# Shaping a minibinder against a hydrogenase maturation protease

An isoleucine sat in a loop at our site, just after a histidine and a glycine, with leucines and glutamates on the helices nearby. The target was a hydrogenase maturation protease from an Acidimicrobiia bacterium, and we began with a 91-residue minibinder. Every structure here was modeled, so every effect on binding is a prediction.

Target sequence: MGETAVVCVGNPARSDDGVGSLIAEELSRSPVPVPVHRCNGEPGELLDLWRHLDRVILVDAVVTGRSEPGTVHVLHAGSEPLPVVSHASSHGIGVPESIELARSLQQLPGDVRLVGIEAGSLEAGTELTPAVRAAIPDAVAQILAEIEDA

Starting binder: MKKKLSKKEKEEIRKEVIKTLLRISKELFKKVGFDPKDALTESDYEYFFKGIEDDDSEKPFEFKLKELTKNPEIYSQFLRILRIIRDVFRQ

Modelled complex:
């Protein structure tokens, strides 16, 4: 049986970049059949979390420029970089670089999915914008669906 | 379940990892305002991989990395990445 985990990525001090942490908190309130981890997007931590998984479901704020804040996306890692937010606590190496490193090491899970929430604000602060906060139930439902999807 | 890597697979992975690390290191040093000349070089990464083969302490490379970045958070991130690489190659 392959191992699956959810990894919620974000910086709770940067407005909508904190959505992953709040989603992790919401997931902890109900039985989830896989581990749920929190992470600030640092490559070493991501690599440690991924290297033994068959599937990882990343949860992160995204900036596509093509959707309204609060839109929930499901994206799969492929040849194109994921449109994840560059986290303020990172000095330049984040999720896309971590995926590239893991792939070059042949340590990337065969199934990498992103449940991404379109960000409205990345200003300093702990509050989510209303649109992103309102998206949390939909994001949680989508994450649970991705866990079940073969 | 992770498969054990053959010698040939390790050599191919080594080449790809060094290429990736060179690109990532250059971008990182540029973002933090370091001179690109001070970025980690191919020789630095080759030295790291030689240490894995010789089963030597990684401490001389860790010391060089600490001096080059001067940022303890970046140093910590790279060190963690390099230790994961070492574990993969020592299987």
């Amino acid at each position: 049986m392959g191992e699956t985990a959810v990894v919620c990525v974000g910086n709770p001090a940067r407005s909508d970049d904190g959505v992953g942490s709040l989603i992790a908190e919401e997931l902890s309130r109900s039985p989830v059949p896989v581990p749920v981890h929190r992470c600030n997007g640092e490559p070493g931590e991501l690599l440690d979390l991924w290297r033994h998984l068959d599937r990882v479901i990343l949860v992160d704020a995204v900036v596509t420029g093509r959707s309204e804040p609060g839109t929930v996306h499901v994206l799969h890692a492929g040849s194109e970089p994921l449109p994840v937010v560059s986290h303020a606590s990172s000095h330049g190496i984040g999720v896309p670089e971590s995926i590239e490193l893991a792939r070059s090491l042949q340590q990337l899970p065969g199934d990498v999915r992103l449940v991404g929430i379109e960000a409205g604000s990345l200003e300093a602060g702990t509050e989510l914008t209303p649109a992103v906060r309102a998206a949390i139930p939909d994001a949680v439902a989508q994450i649970l669906a991705e866990i079940e999807d073969a | 379940m992770k498969k054990k890597l053959s010698k040939k697979e390790k050599e191919e992975i080594r080449k790809e990892v060094i290429k990736t690390l060179l690109r990532i290191s250059k971008e990182l040093f540029k973002k933090v305002g370091f001179d690109p000349k001070d970025a980690l070089t191919e020789s630095d990464y080759e030295y790291f991989f030689k240490g894995i083969e010789d089963d030597d302490s990684e401490k001389p490379f860790e010391f060089k990395l600490k001096e080059l970045t001067k940022n303890p958070e970046i140093y910590s991130q790279f060190l963690r990445i390099l230790r994961i690489i070492r574990d993969v190659f020592r299987q």

The binder faced the site with helices 1 and 4. Each candidate was made from the current lead, initially this starting design, and compared with it.

## Ile13Leu/Gln77Lys

With Ile13Leu/Gln77Lys, predicted binding suffered. In helix 1, Leu13 kept isoleucine's contacts with target Leu105 and Gln106. In helix 4, Lys77 formed a salt bridge with target Glu42 but left Pro43. The binder's Leu21 and Phe78 also lost hydrophobic contacts, which perhaps outweighed the new charge pair. We kept the starting design.

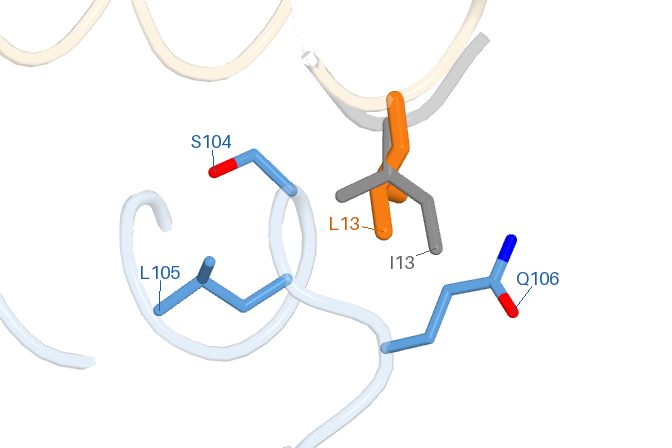
Ile13Leu near target Ser104, Leu105 and Gln106, with the old side chain gray, the new one orange and target residues blue. The close-ups each come from a single predicted structure, whose polar contacts are dashed; some don't hold up in repeat predictions, and the text doesn't count them.

## Arg23Gln/Asn71Gln/Gln77Arg/Ile85Lys

The predicted effect of Arg23Gln/Asn71Gln/Gln77Arg/Ile85Lys was strongly unfavorable, and no reliable pose emerged. The mutations removed the arginine that had paired with target Glu100 and put a charge where Ile85 had rested on target Leu105. Either could have hurt, but we could not separate the four changes.

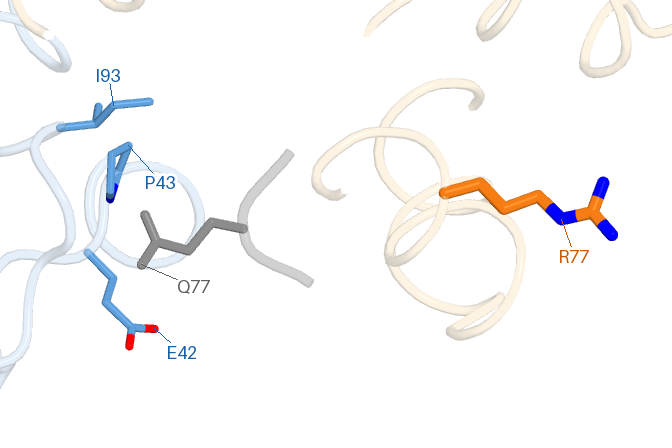
Gln77Arg, with the variant laid onto the earlier pose, near target Glu42, Pro43 and Ile93.

## Leu21Ile/Ile85Gln

In the model, Leu21Ile/Ile85Gln appeared to leave the binder worse at binding. Ile21 in helix 1 still met target Leu101, and Gln85 in helix 4 still met Leu105, though a polar amide is generally a poorer partner for leucine. Binder Gln77 reached target Ile93, while binder Leu28 and Ile81 lost Ile93 and Pro43, respectively.

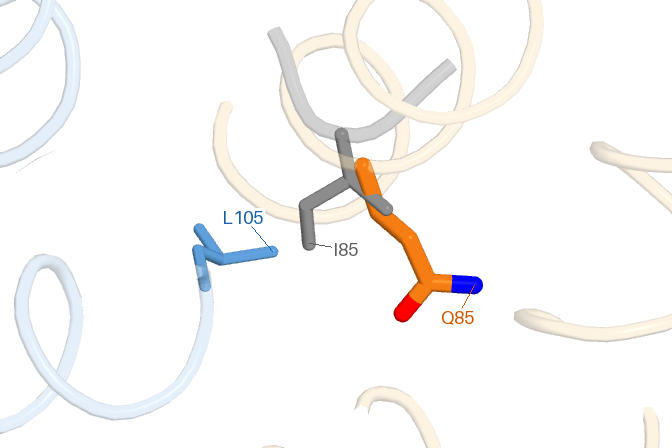
Ile85Gln beside target Leu105.

## Val17Ala/Ile24Gln

As for Val17Ala/Ile24Gln, predicted binding declined. Both positions lay in helix 1. Alanine only grazed target Ser104 and Leu105, which valine had covered. Gln24 hydrogen-bonded to target Glu100 and the Glu97 backbone, but abandoned Ile93, as did binder Phe78. The polar gains apparently did not repay the lost hydrophobic packing.

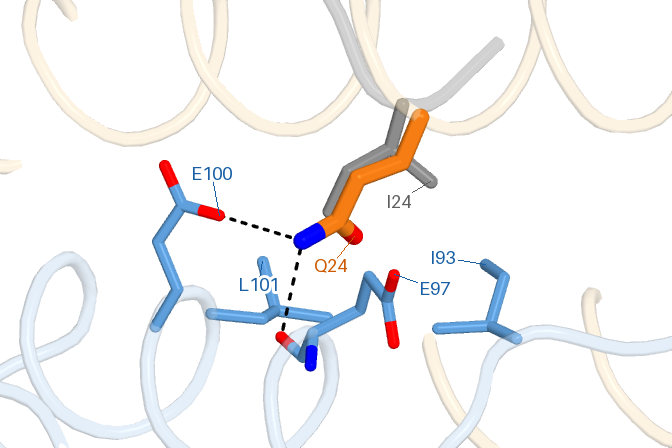
Ile24Gln among target Ile93, Glu97, Glu100 and Leu101.

## Leu21Ala/Ile24Val/Lys31His/Phe89Tyr

The computed effect of Leu21Ala/Ile24Val/Lys31His/Phe89Tyr on binding was severely unfavorable, with no convincing placement. Binder Lys31 and Phe89 had made only marginal contacts. Leu21 and Ile24, however, had covered target Leu101 and Ile93, so shrinking both at once seemed the likelier cause.

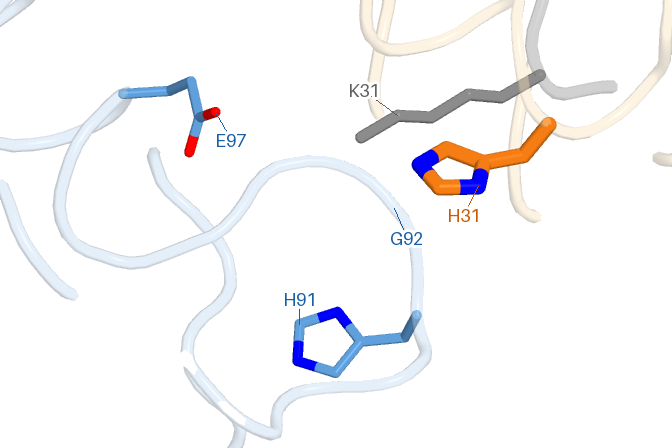
Lys31His near target His91, Gly92 and Glu97.

## Ile24Asn/Val32Lys/Thr41Ser/Val88Ile

In the model, Ile24Asn/Val32Lys/Thr41Ser/Val88Ile made binding far worse and left the pose uncertain. A short polar residue replaced the isoleucine facing target Ile93, plausibly a poor exchange. But binder Val32, at the fringe by target His91, and Val88, against target Gln107, changed too, as did a loop residue outside the interface.

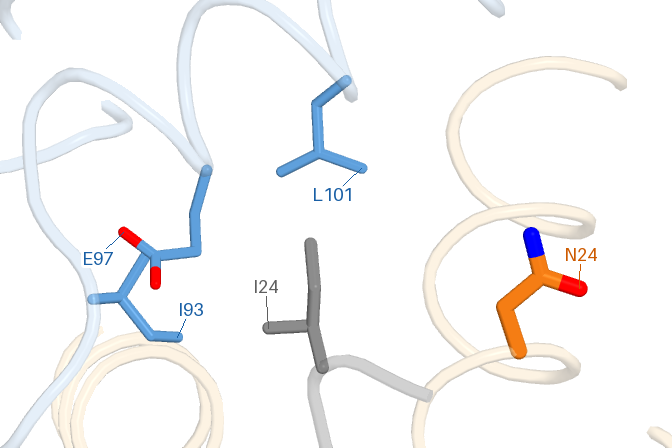
Ile24Asn, with the variant laid onto the earlier pose, near target Ile93, Glu97 and Leu101.

## Leu21Pro/Glu27Met

With Leu21Pro/Glu27Met, predicted binding fell sharply, and no dependable complex formed. Methionine removed a negative charge that had sat close to target Glu97, in principle a relief. Proline, though, lacks a backbone hydrogen-bond donor, and probably disturbed helix 1 where Leu21 had met target Leu101.

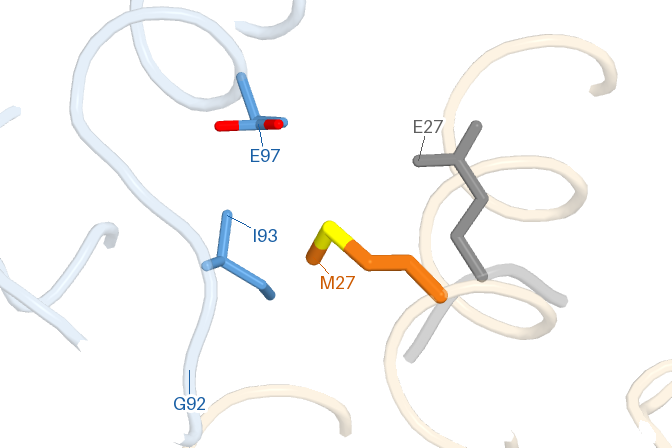
Glu27Met near target Gly92, Ile93 and Glu97.

## Lys2Arg/Leu28Lys/Glu73Asp/Gln77Asp

The predicted effect of Lys2Arg/Leu28Lys/Glu73Asp/Gln77Asp was essentially nil. Lys28 in helix 1 kept leucine's contacts with target Gly92 and Ile93, adding a hydrogen bond to the Gly92 backbone and a salt bridge to Glu97. Lysine can do both, having a long hydrocarbon stem and a charged tip. Meanwhile, Asp77 kept target Pro43 but lost Glu42, and binder Leu21 left target Leu101. Gains and losses may have cancelled, and the starting design remained the current lead.

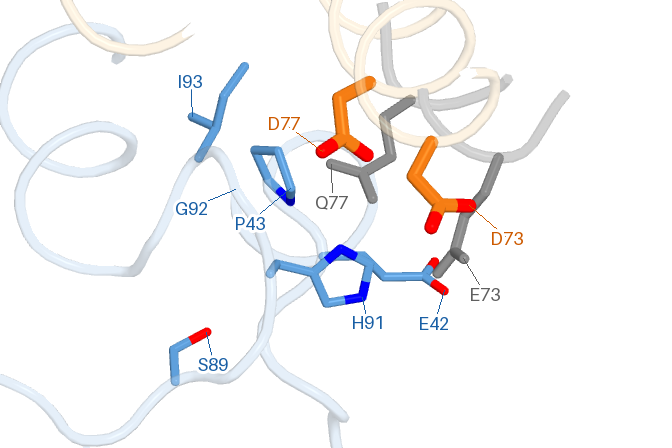
Gln77Asp and Glu73Asp near target Glu42, Pro43, His91, Gly92 and Ile93.

## Met1Ser/Phe78His

In the model, Met1Ser/Phe78His appeared to leave the binder better at binding. Neither new residue held a steady contact, and His78 in helix 4 gave up phenylalanine's packing against target Ile93. Along helix 1, Val17 reached target Leu101, Thr20 hydrogen-bonded to Glu100, and Ile24 met Pro43, while other contacts slipped, including that of Leu21. The mutated residues' own contacts did not explain the gain. This candidate became the current lead.

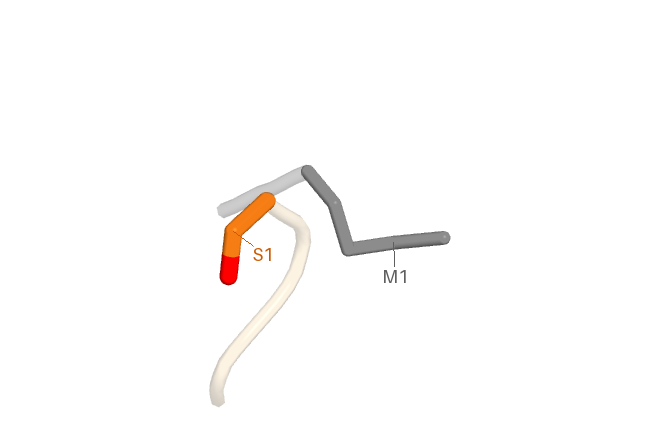
Met1Ser, with the old binder laid onto the new pose and no target residue close enough to draw.

## Asp35Pro/His78Phe/Arg80Ser/Ile84Val

As for Asp35Pro/His78Phe/Arg80Ser/Ile84Val, predicted binding improved, and the pose shifted. The restored Phe78 met target Ile93 again, as did binder Ile24. In helix 4, Ser80 gave up arginine's salt bridge with target Asp48 and hydrogen-bonded to the Gly44 backbone. Val84 kept target Leu47 and traded Arg51 for Gly44. Glycine leaves its backbone accessible, so smaller side chains may have let the helix settle closer.

Pro35 lay in a loop away from the target, and binder Thr20 and Arg23 lost their polar links to target Glu100. No single mutation could take the credit, and we carried all four into the current lead.

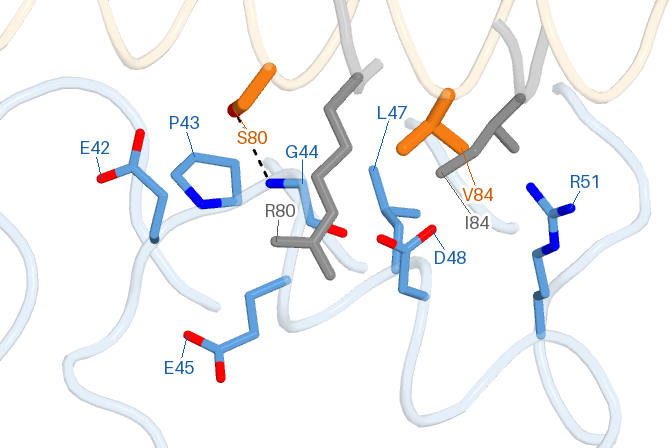
Ile84Val and Arg80Ser near target Pro43, Gly44, Glu45, Leu47, Asp48 and Arg51.

## Ile74Thr/Ile85Thr

The computed effect of Ile74Thr/Ile85Thr on binding was unfavorable. Both lay in helix 4. Thr74 lost a faint contact with target Gly92, while Thr85 still touched Leu105, but with less hydrocarbon. Like the earlier lysine and glutamine, this suggested that binder position 85 preferred a nonpolar residue.

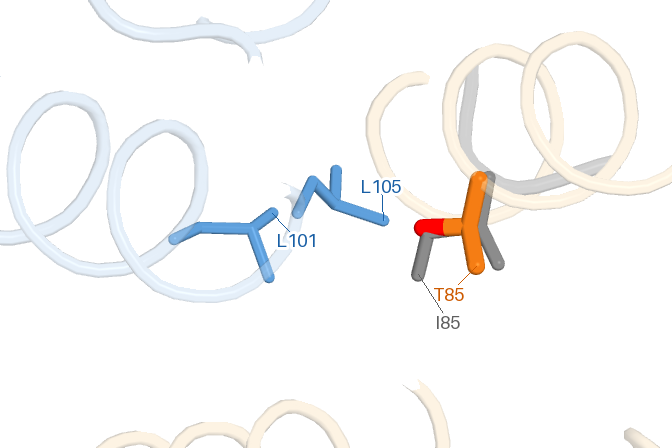
Ile85Thr beside target Leu101 and Leu105.

## Glu16Gln/Leu21Tyr/Gln77Leu/Ile81Leu

In the model, Glu16Gln/Leu21Tyr/Gln77Leu/Ile81Leu left binding much worse, without a trustworthy pose. Binder Gln77 had hydrogen-bonded to the backbone of target Ile93, which a leucine side chain cannot do. Ile81 had fitted among target Pro43, Ile93 and Leu101, and Tyr21 brought a bulky ring to the position facing Leu101. Any of these might have spoiled the fit.

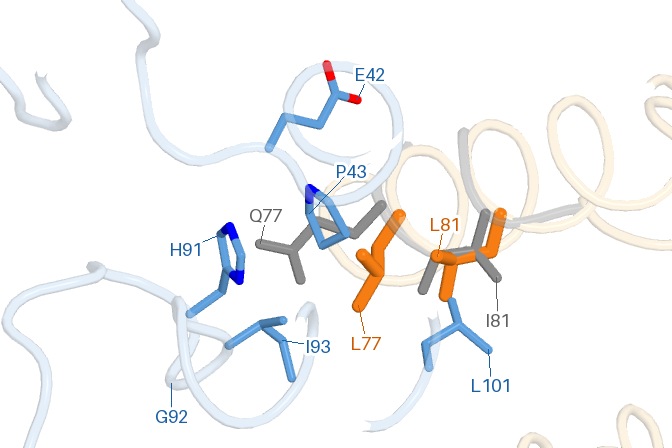
Gln77Leu and Ile81Leu near target Glu42, Pro43, His91, Gly92, Ile93 and Leu101.

## Leu5Phe/Ser6Asn/Lys50Glu/Ser76Lys

With Leu5Phe/Ser6Asn/Lys50Glu/Ser76Lys, predicted binding was about the same. Phe5, in the binder's N-terminal loop, picked up target Gln106. Asn6 and Glu50 stayed clear of the target, and Lys76, like serine, merely brushed target Glu42. These changes were probably too peripheral to matter, and the current lead stood.

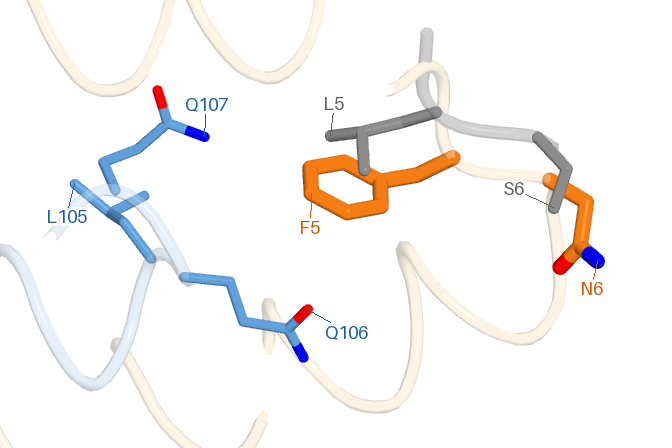
Leu5Phe and Ser6Asn near target Leu105, Gln106 and Gln107.

## Val17Ala/Ser76Lys/Arg83Lys/Val88Ile

The predicted effect of Val17Ala/Ser76Lys/Arg83Lys/Val88Ile was negligible. Ala17 again loosened its hold on target Ser104 and Leu105, and Lys83 in helix 4 lost arginine's salt bridge with target Asp48. Ile88 preserved the contacts with target Leu105 and Gln107, while binder Thr20 gained a hydrogen bond to Ser104. Tolerance of alanine here hinted that Ile24Gln had caused the earlier decline, although the backgrounds differed. We kept the current lead.

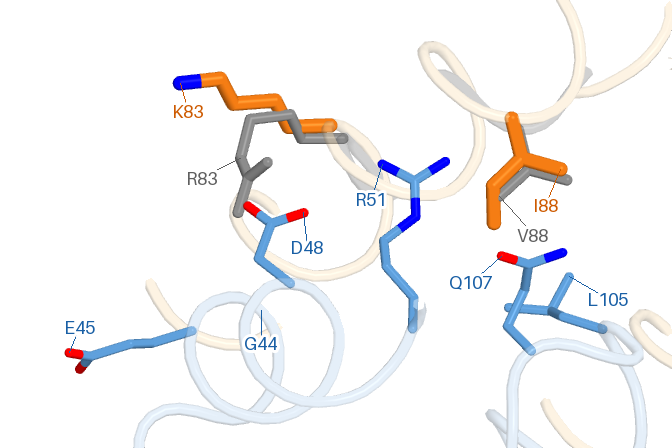
Val88Ile and Arg83Lys near target Gly44, Glu45, Asp48, Arg51, Leu105 and Gln107.

## Ile13Ser/Thr20Arg

In the model, Ile13Ser/Thr20Arg appeared to leave binding no better or worse. Ser13 exchanged packing against target Leu105 and Gln106 for hydrogen bonds to Gln106 and the Ser104 backbone, perhaps an even trade at this polar edge. Arg20 lay against target Glu100 and Leu101, as threonine had, without forming a salt bridge. Binder Phe78 and Ile81 lost target Ile93, while the binder's N-terminal loop gained contacts. The current lead stayed.

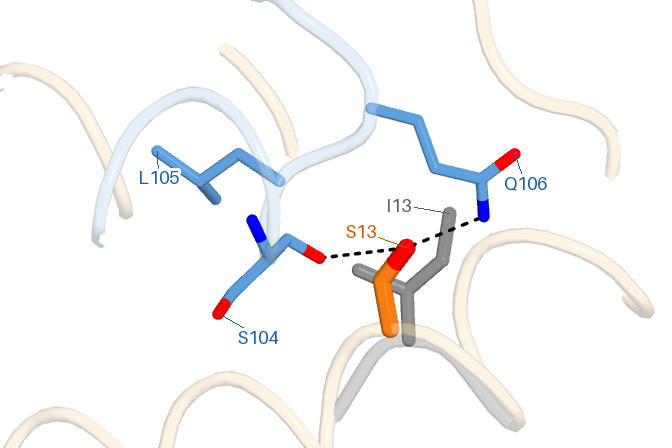
Ile13Ser beside target Ser104, Leu105 and Gln106.

## Lys2Tyr/Ile13Ser/Phe78Val/Asp87Asn

As for Lys2Tyr/Ile13Ser/Phe78Val/Asp87Asn, predicted binding suffered badly. None of the new residues held a steady contact. This time Ser13 made no hydrogen bonds to replace the lost packing, and Val78 failed to reach target Ile93. Binder Phe89 met target Leu105, apparently too little compensation. Since serine at 13 and histidine at 78 had each been tolerated, the combination may have been responsible.

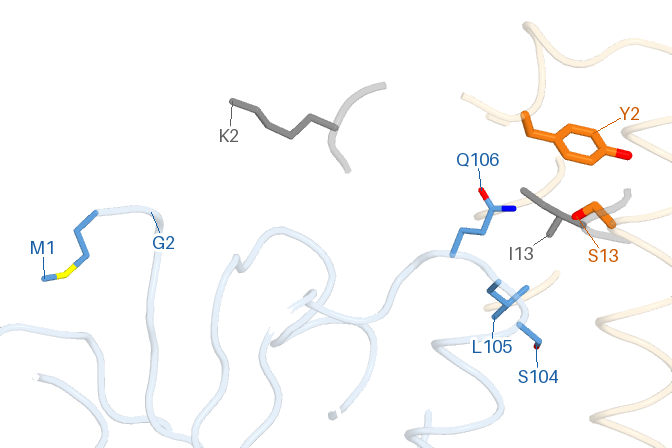
Ile13Ser and Lys2Tyr near target Met1, Gly2, Ser104, Leu105 and Gln106.

## What this target wanted from a binder

The best design overall carried Met1Ser/Asp35Pro/Arg80Ser/Ile84Val, with position 78 back at phenylalanine. Its predicted binding was far better than at the start, and its interface was modeled with confidence.

Final binder: SKKKLSKKEKEEIRKEVIKTLLRISKELFKKVGFPPKDALTESDYEYFFKGIEDDDSEKPFEFKLKELTKNPEIYSQFLSILRVIRDVFRQ

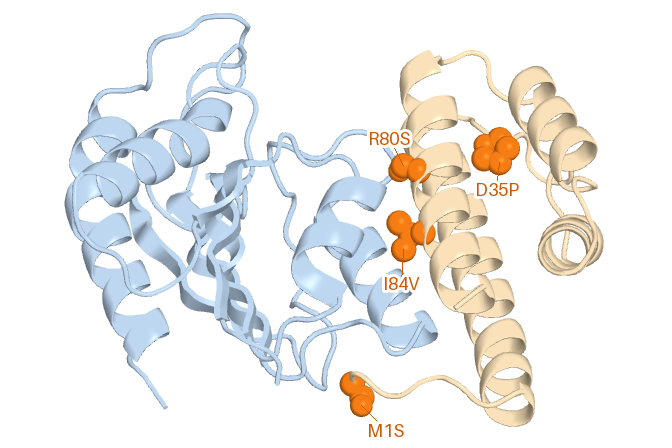
The whole final complex, with the target pale blue, the binder pale orange and side chains differing from the start as orange spheres.

The predictions favored hydrophobic cover for the target's Ile93, Leu101 and Leu105. Binder Ile24, Leu28, Phe78 and Ile81 surrounded Ile93, with Leu21 and Ile81 on Leu101, and Ile13, Val17, Ile85 and Val88 on Leu105. Every candidate that changed binder position 21, 24 or 85 fared worse, although always alongside other mutations. Positions 13, 17, 28 and 78 were more forgiving in some settings.

Opposite target Gly44, the predictions favored a combination that included the small Ser80 and Val84. Binder Gln77 supplied a hydrogen bond to the target's Ile93 backbone, while Lys31 and Arg83 paired with target Glu97 and Asp48. Added salt bridges did not reliably help, however. The modeled outcomes argued against polar residues at binder positions 24 and 85, against shrinking, enlarging or putting proline at 21, and against giving up several hydrophobic contacts with nothing to replace them.